Researcher: How does an antibody grip a site made largely of exposed hydrophobic side chains and prolines, with charges at its rim? Our target is a DsbE family thiol:disulfide interchange protein from Acetobacteraceae.

The target sequence is: MLLNFFASWCVPCVIEHPQLMKMMRDGVAVLGVAYKDKPEDSLGFLRRHGNPFAKLGVDQPGRVAIDYGLYGVPETYLIDKGGIIRWRWAGPITEEILAQQINPLLKRFA

The starting Fv is: VH: EVQLLESGPGLVKPSQTLSLTCTVSGGSISISLFIVSWIRQHPGKGLEWIGYISSEGIAIYNPSLKSRVAMSVDTSKNQFSLTLSSVTAADTAVYYCARIHMFYNSFDIWGQGTLVTVSS VL: DIQMTQSPSSLSASVGDRVTIACRASQSINEKLNWYQQKPGKAPKLLIYAASKLQSGVPSRFSGSGSGTDFTLTISSVRPEDFATYFCQQTGSLNLTFGQGTKVDIK

The predicted pose of the binder on its target:
């Protein structure tokens, strides 16, 4: 399972969005958490760019992000079926990161 | 160290298209993800964000300019490009390209700027 | 759009003075504010990011504070090389906007 922290105000989040949409089209479940963002702004962002998320959470005060030790947005975590973080990526997902890191890990821990 | 340099014609006639390039040195935009913004500064006035584009070709434009602006990237030349169509005297400005920091959305590296004058 | 208003538009200071420049956002932007210095004929230079974090290579006499809508850039003891125009810039939305600038003249 992938967990992605994003925000409507986040430029690198726009840059990674096509890779998130590709993962959704390929059947990968991604859970989104809107970090320090108003819900209407997060939903507007997803309407404009597409919604790649199976479920969407809101972390307006940033408390969930503190619990994960989040440095900033975007960040992505791979969490196994036992709830263990197996992989963490701070920064935008690129085509290369998806192909060389995320996809192999999904095969291993899916 | 990464450096940015703007280039293009200094004089453009009204109703024509302004075209600029931003050349990256000290780094490869085909290997590393870059996000570059174009920003302009009108004479005696402040700074205006035009848009940004990634080295993967994803662009977002200032809504006030969106109908006239286009951006592109050529990774083989290590270059970003800006076009602004249907220019008027109001488009006279110093044009900058600047790199966006991935986490803070700050412009941490700027080109030296290039003056574009729109005059008949 | 998030509008940024700087005050004052200009000020004069003597070497050694404490200088304070204000920037106000039209809506809350949390800590998503940057400060730039621009000397005549030069490109802007990043001083402060995330409201209060000092960019590498920037002298410690520069500091930033604030959150929400009200932000301050402070120069604790002005030097001759600090004669410049200062801009704030919000990153609380994808439509990036700048303050109109504050010109600091040395008396």
């Amino acid at each position: 399972m992938l967990l992605n922290f994003f925000a409507s105000w986040c430029v690198p989040c726009v840059i990674e969005h096509p890779q998130l949409m590709k993962m959704m089209r390929d059947g990968v479940a991604v859970l989104g958490v809107a970090y320090k963002d108003k819900p209407e702004d997060s939903l507007g962002f997803l309407r404009r760019h597409g919604n790649p998320f199976a479920k969407l959470g809101v972390d307006q005060p940033g408390r969930v992000a503190i619990d994960y030790g989040l440095y900033g947005v975007p960040e992505t975590y791979l969490i196994d079926k036992g709830g263990i973080i197996r992989w963490r990526w701070a920064g935008p997902i690129t085509e290369e990161i998806l192909a060389q890191q995320i996809n192999p890990l999904l095969k291993r821990f899916a | 160290e990464v450096q940015l340099l703007e280039s293009g014609p200094g004089l453009v006639k009204p109703s024509q298209t302004l075209s600029l390039t931003c050349t990256v040195s000290g780094g490869s935009i085909s290997i590393s993800l870059f996000i570059v913004s174009w920003i302009r500064q009108h004479p005696g006035k402040g700074l205006e964000w035009i848009g940004y584009i990634s080295s993967e070709g994803i662009a977002i434009y200032n809504p006030s300019l969106k109908s006239r602006v286009a951006m592109s990237v050529d990774t083989s030349k290590n270059q970003f490009s800006l076009t602004l169509s249907s220019v008027t005297a109001a488009d006279t400005a110093v044009y900058y390209c600047a790199r966006i920091h991935m986490f803070y959305n700050s412009f941490d590296i700027w080109g030296q700027g290039t003056l574009v004058t729109v005059s008949s | 759009d998030i509008q940024m208003t700087q005050s004052p538009s200009s000020l004069s200071a003597s070497v050694g003075d404490r200088v304070t420049i204000a920037c106000r956002a039209s809506q809350s932007i949390n800590e998503k504010l940057n400060w730039y210095q621009q000397k005549p004929g030069k490109a802007p230079k990043l001083l402060i990011y995330a409201a209060s974090k000092l960019q590498s290579g920037v002298p410690s006499r520069f500091s930033g504070s604030g959150s929400g809508t009200d932000f301050t850039l402070t120069i604790s003891s002005v030097r001759p090389e600090d004669f410049a125009t200062y801009f704030c810039q919000q990153t609380g939305s994808l439509n990036l906007t700048f303050g109109q600038g504050t010109k600091v003249d040395i008396k």

Modeller: All structures and outcomes here are computed, not measured. Numbering is sequential along each chain. Antibody residues are marked HC (heavy chain) or LC (light chain); unmarked residues are the target's.

Researcher: The first round pairs HC Ile58Val with HC Phe103Leu. The isoleucine touches Ile15 and Pro18, the phenylalanine Tyr71 and Ala90. Is binding weaker or stronger?

Modeller: Stronger, most likely, so this becomes the working design. Valine keeps both partners, while leucine keeps Tyr71. Smaller hydrophobes may fit more easily, but neither earns the credit alone.

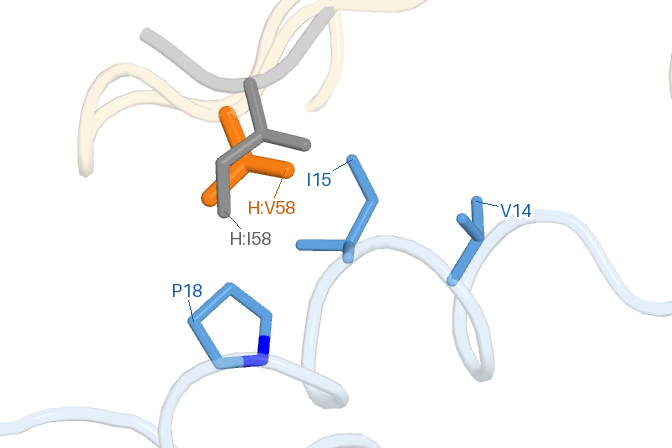
HC Ile58Val beside Val14, Ile15 and Pro18, with the old side chain gray, the new one orange and target residues blue. Throughout, dashed lines are the polar contacts of just the one model drawn; some don't hold up in repeat predictions, and the text doesn't count them.

Researcher: HC Met102 lies against Pro12 and Pro92. Which way does affinity move with HC Met102Ile?

Modeller: Downward, in the prediction, and no reliable pose emerges. Isoleucine's particular shape may sit poorly against these prolines.

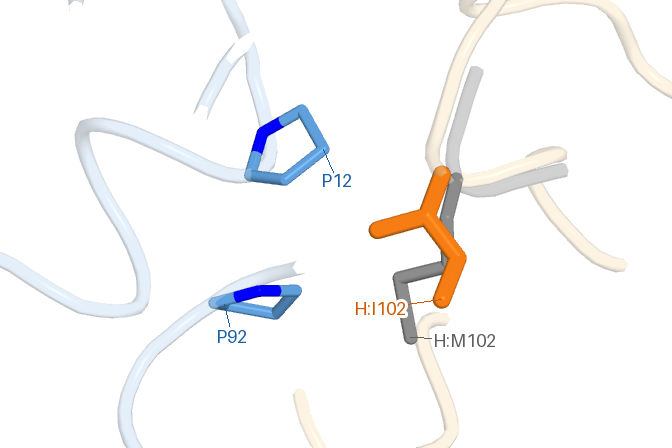
HC Met102Ile with Pro12 and Pro92.

Researcher: HC Glu56 touches Thr94 and Glu95, hydrogen bonding to the latter's backbone despite their like charges. Would HC Glu56His improve our hit?

Modeller: No, a large predicted setback, with the pose uncertain. The backbone bond may be worth more than relief from repulsion.

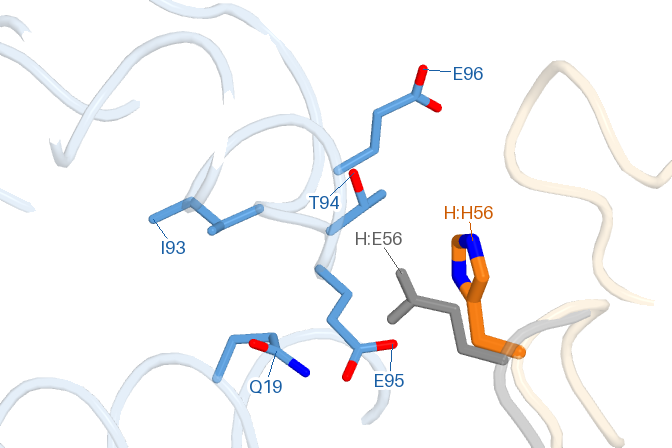
HC Glu56His near Thr94, Glu95 and Glu96.

Researcher: Take HC Asn105Val with LC Leu94Trp. The asparagine touches Val11; the leucine nestles among Trp9, Cys10, Val11, Val14 and Phe45. Weaker or stronger?

Modeller: Much weaker, most likely, and the complex cannot be placed confidently. Tryptophan could overfill the leucine's niche, though either substitution may be responsible.

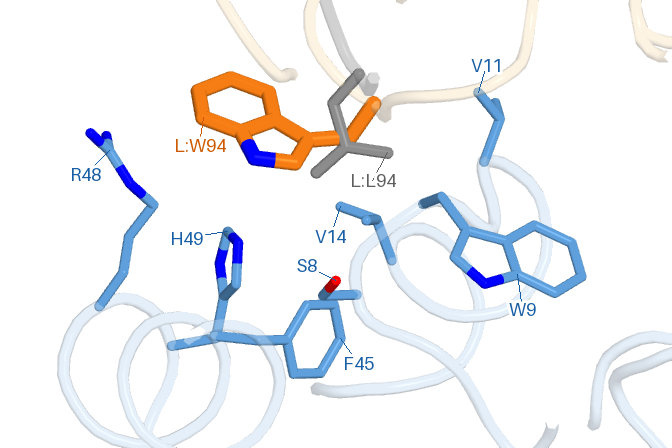
LC Leu94Trp among Trp9, Val11, Val14 and Phe45.

Researcher: Where does affinity go with HC Asn105Tyr plus LC Ser93Met? The asparagine meets Val11, and the serine grazes Trp9.

Modeller: It stays about level in the model, so we keep neither. Tyrosine spreads over Trp9, Cys10, Val11 and Pro12, but the methionine finds no steady partner and HC Met102 loses Pro92. Gains and losses may cancel.

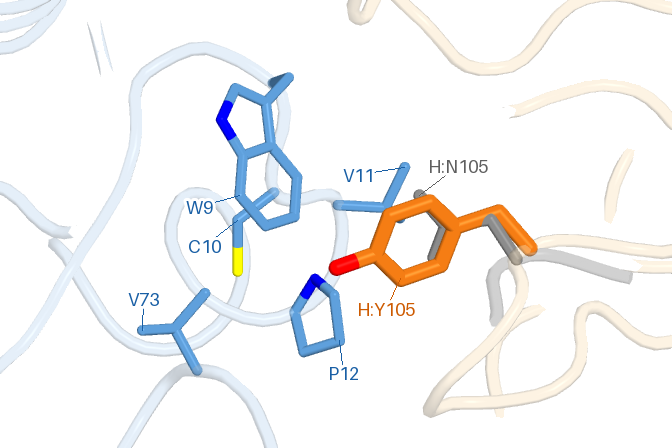
HC Asn105Tyr with Trp9, Cys10, Val11 and Pro12.

Researcher: HC Tyr52 rests on Val11. Would switching to HC Tyr52Phe help?

Modeller: No, it is predicted to be a lateral change. Phenylalanine holds Val11 and adds Ile15, suggesting the hydroxyl is dispensable.

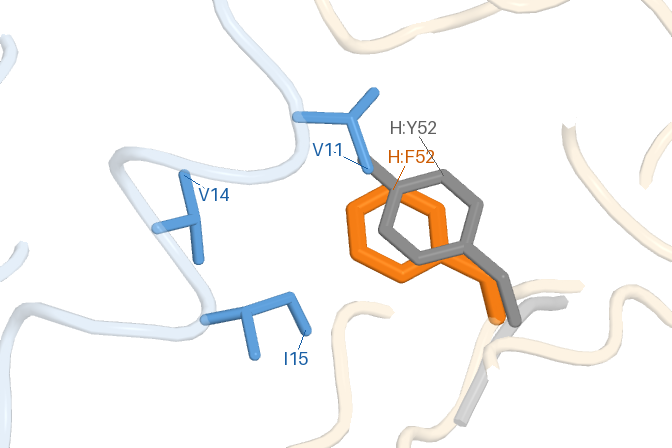
HC Tyr52Phe beside Val11, Val14 and Ile15.

Researcher: Does LC Ser93Gly, at the serine skimming Trp9, weaken or strengthen binding?

Modeller: Probably neither. Glycine skims Trp9 too, so the side chain seems to contribute little.

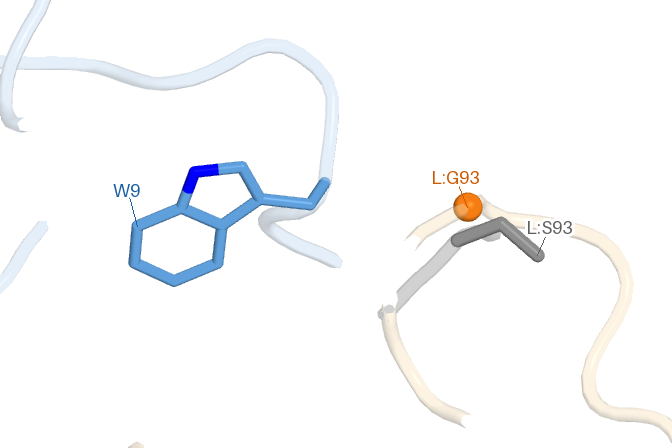
LC Ser93Gly near Trp9.

Researcher: HC Ile35 presses on Val11, Pro12 and Ile15. How does affinity respond to HC Ile35Gly?

Modeller: Predicted affinity falls sharply, and no dependable pose remains. Removing the side chain probably leaves a cavity against this hydrophobic stretch of helix.

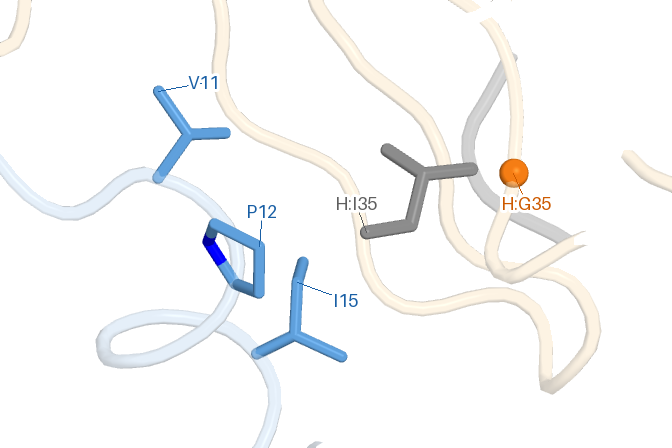
HC Ile35Gly with Val11, Pro12 and Ile15.

Researcher: HC Leu33 spans Ile15, Pro92 and Thr94. Would HC Leu33Pro be an improvement?

Modeller: No, a sideways move in the model. Proline gives up Ile15 but retains Pro92 and Thr94, which apparently suffices.

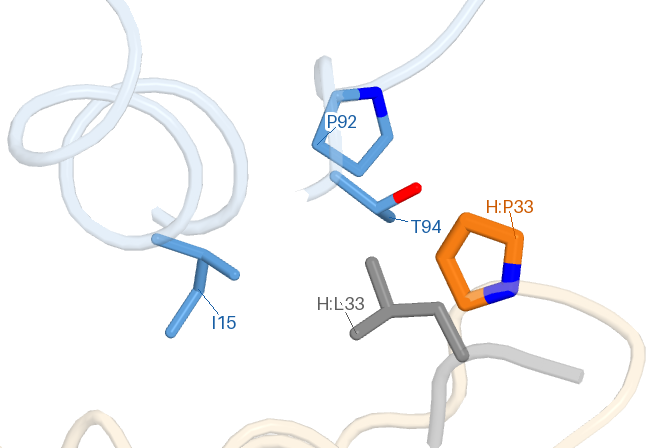
HC Leu33Pro with Ile15, Pro92 and Thr94.

Researcher: Consider HC Tyr52Trp with HC Ile100Tyr. The original tyrosine leans on Val11, which the isoleucine only brushes. Weaker or stronger?

Modeller: Roughly equal, most likely. Tryptophan covers Val11, Val14 and Ile15, the new tyrosine settles on Val11, and HC Val58 gains Val14. The contacts don't explain why that brings no benefit.

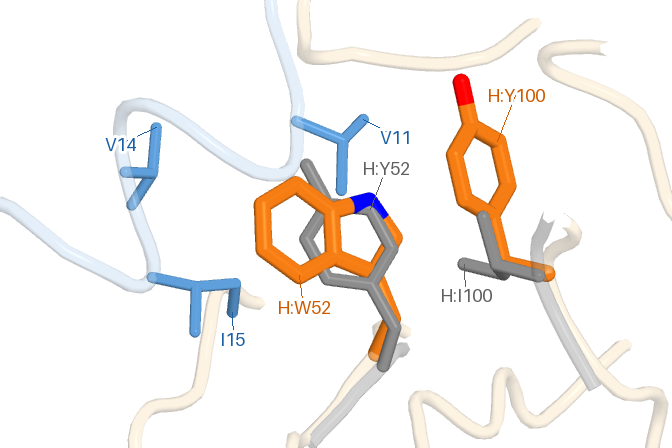
HC Tyr52Trp and HC Ile100Tyr around Val11, Val14 and Ile15.

Researcher: Which direction does affinity take with HC Asn105Leu alone, replacing the asparagine on Val11?

Modeller: Predicted affinity stays put, and asparagine remains. Leucine touches Val11 and Pro12, while HC Met102 loses both its prolines. Neighbours in this loop may compete for room.

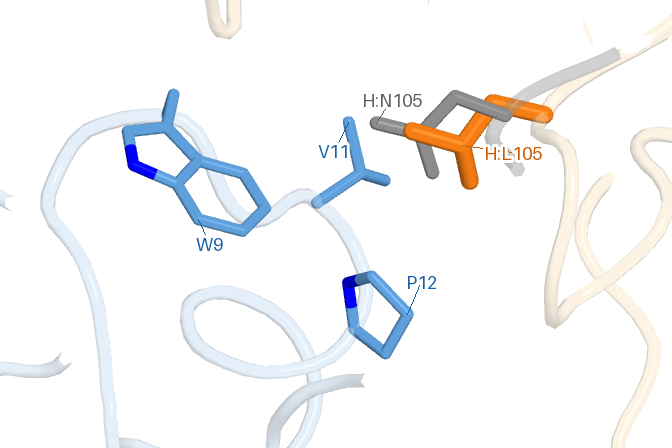
HC Asn105Leu near Trp9, Val11 and Pro12.

Researcher: HC Tyr104 initially hydrogen bonded to Tyr71, but has no steady contact in the working design. Would HC Tyr104Arg improve our hit?

Modeller: Yes, a predicted improvement, and we carry it forward. Arginine has no steady partner either, and HC Met102 loses Pro12, so the contacts leave this gain unexplained.

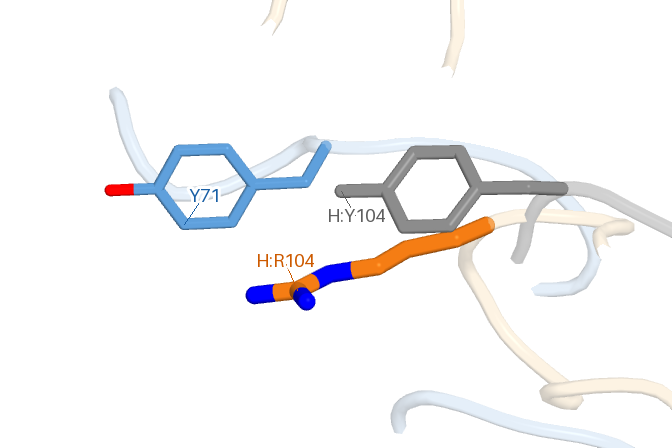
HC Tyr104Arg near Tyr71.

Researcher: HC Ser54 sits against Ile15. Does HC Ser54Arg bind more weakly or more strongly?

Modeller: Far more weakly, most likely, with no trustworthy pose. A long, charged side chain probably cannot fit where serine tucks against the helix.

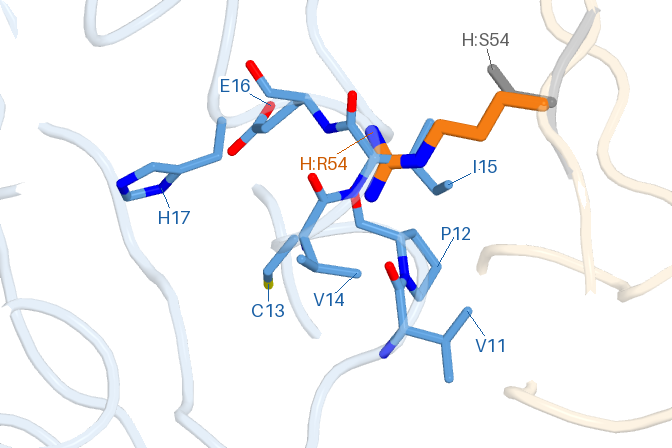
HC Ser54Arg laid onto the earlier design's pose, with target residues Val11 through His17.

Researcher: LC Asn30 lies just within reach of Lys36. Which way does LC Asn30Asp move affinity?

Modeller: Upward, by prediction, so it joins the working design. Aspartate itself still only grazes Lys36, but LC Glu31 forms a salt bridge with that lysine, and LC Lys32 hydrogen bonds to its backbone. Extra negative charge plausibly draws the loop closer.

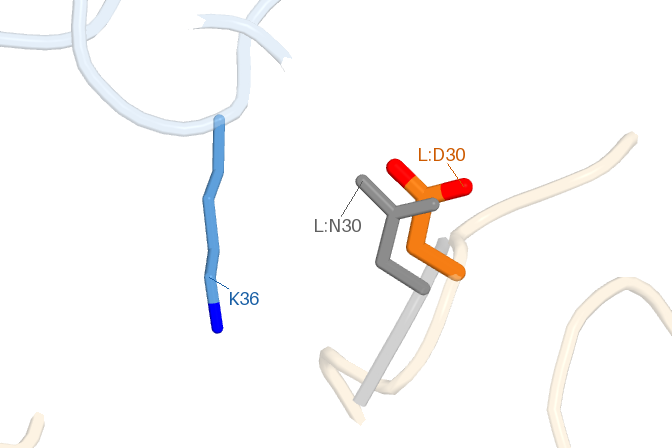
LC Asn30Asp near Lys36.

Researcher: HC Met102 now touches only Pro92. Would swapping in HC Met102Val help?

Modeller: Yes, the model favors it, and we keep it. Valine holds Pro92, although the LC Glu31 salt bridge disappears. Its compactness may suit a spot where the slightly longer isoleucine struggled, but the surrounding design has also changed since then.

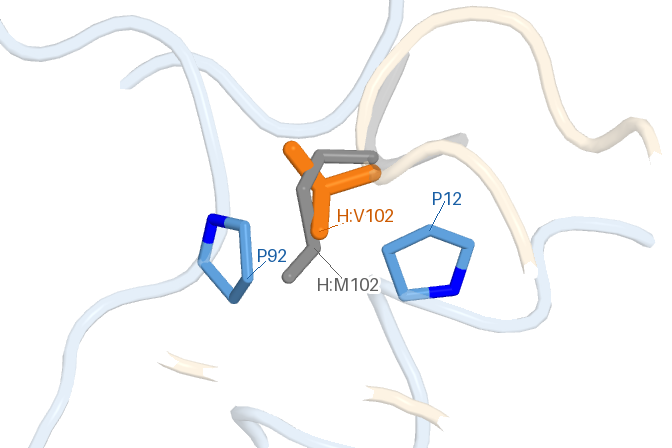
HC Met102Val with Pro12 and Pro92.

Researcher: HC Ile60 contacts Val14. Is HC Ile60Leu weaker or stronger?

Modeller: Probably neither. Leucine lets go of Val14 while HC Leu33 picks up Ile15, perhaps in compensation.

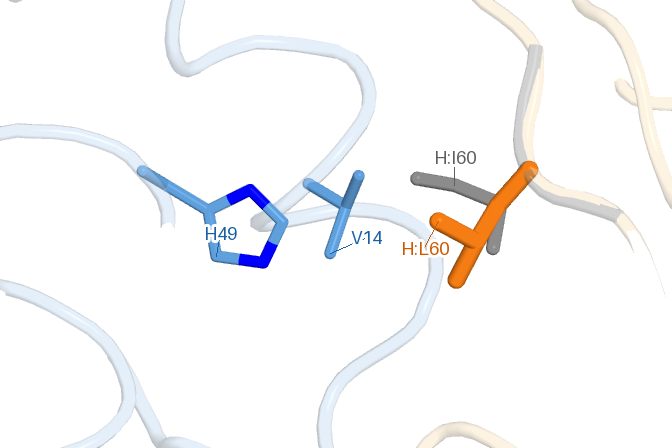
HC Ile60Leu near Val14 and His49.

Researcher: HC Asn105 still meets Val11. Where does HC Asn105Leu take affinity in the current working design?

Modeller: Steeply downward, in the prediction. Leucine shifts to Trp9 and Pro12, and HC Val102 gains Pro12, but HC Val58 loses Pro18 and LC Lys32 loses its bond to Lys36. A previously neutral substitution now seems to disturb the wider interface.

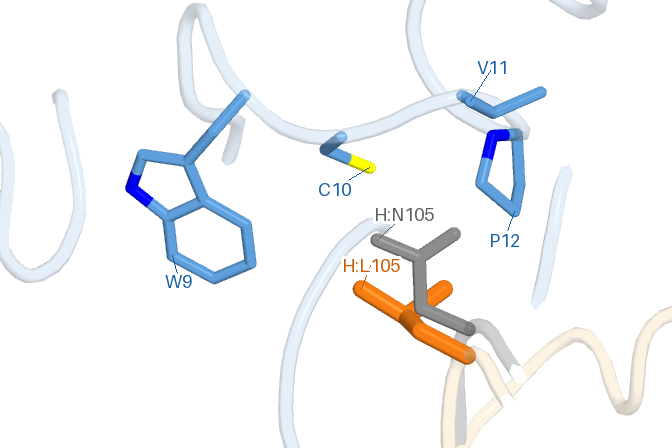
HC Asn105Leu with Trp9, Cys10, Val11 and Pro12.

Researcher: Would HC Ile31Asn with LC Asn95Ser improve our hit? The isoleucine brushes Glu96, and the LC asparagine has no steady partner.

Modeller: No, the computed change is lateral, and we keep neither. Contacts at both positions are unchanged, probably because they are peripheral.

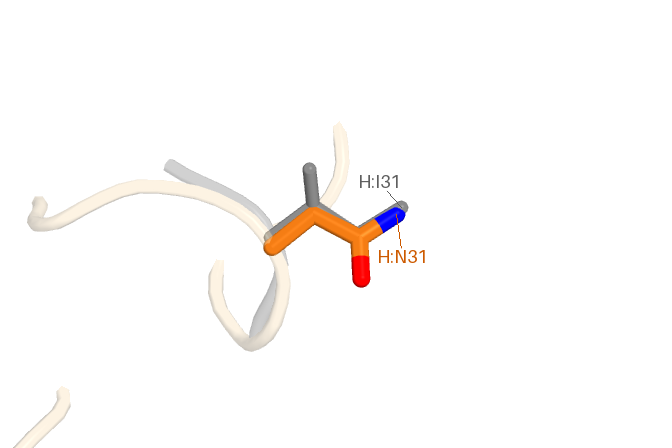
HC Ile31Asn, with no target residue close enough to be drawn.

Researcher: Which design comes out best overall?

Modeller: The one carrying HC Ile58Val, HC Met102Val, HC Phe103Leu, HC Tyr104Arg and LC Asn30Asp. Its predicted binding is far better than the start's, with moderate confidence in the interface.

Its sequence is: VH: EVQLLESGPGLVKPSQTLSLTCTVSGGSISISLFIVSWIRQHPGKGLEWIGYISSEGVAIYNPSLKSRVAMSVDTSKNQFSLTLSSVTAADTAVYYCARIHVLRNSFDIWGQGTLVTVSS VL: DIQMTQSPSSLSASVGDRVTIACRASQSIDEKLNWYQQKPGKAPKLLIYAASKLQSGVPSRFSGSGSGTDFTLTISSVRPEDFATYFCQQTGSLNLTFGQGTKVDIK

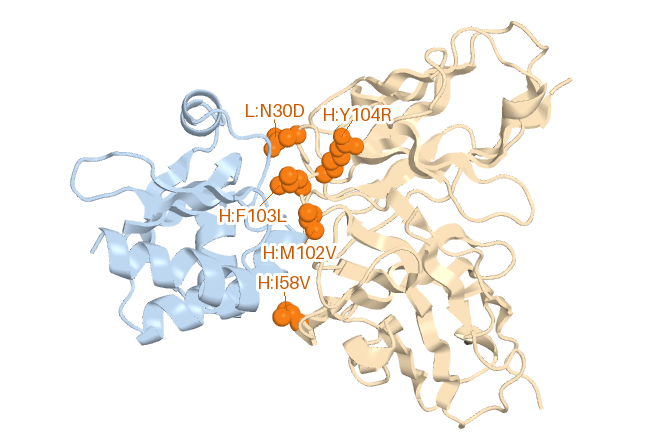
The whole final complex, with the target pale blue, the binder pale orange and side chains that differ from the start as orange spheres.

Researcher: What does this target want from a binder?

Modeller: The predictions favor closely fitted hydrophobes over the stretch from Trp9 to Pro18: HC Ile35 on Pro12 and Ile15, HC Val58 on Ile15 and Pro18, and LC Leu94 between Trp9, Val14 and Phe45. Each aromatic tried at HC 52 serves about equally against Val11. Across the site, they favor compact nonpolar side chains, with HC Val102 and HC Leu33 on Pro92, and HC Leu103 now on Ala90 and Gly91.

At the rim, they favor HC Glu56 bonding to the Glu95 backbone, and an acidic LC 30 near Lys36, with LC Lys32 bonding to that lysine's backbone. Arginine is preferred at HC 104, for unclear reasons.

They argue against hollowing out HC 35, putting a long, charged side chain at HC 54, and possibly enlarging LC 94. HC 105 is safest as asparagine, since no hydrophobic replacement gives a predicted gain. Covering more of this surface does not by itself improve modelled binding.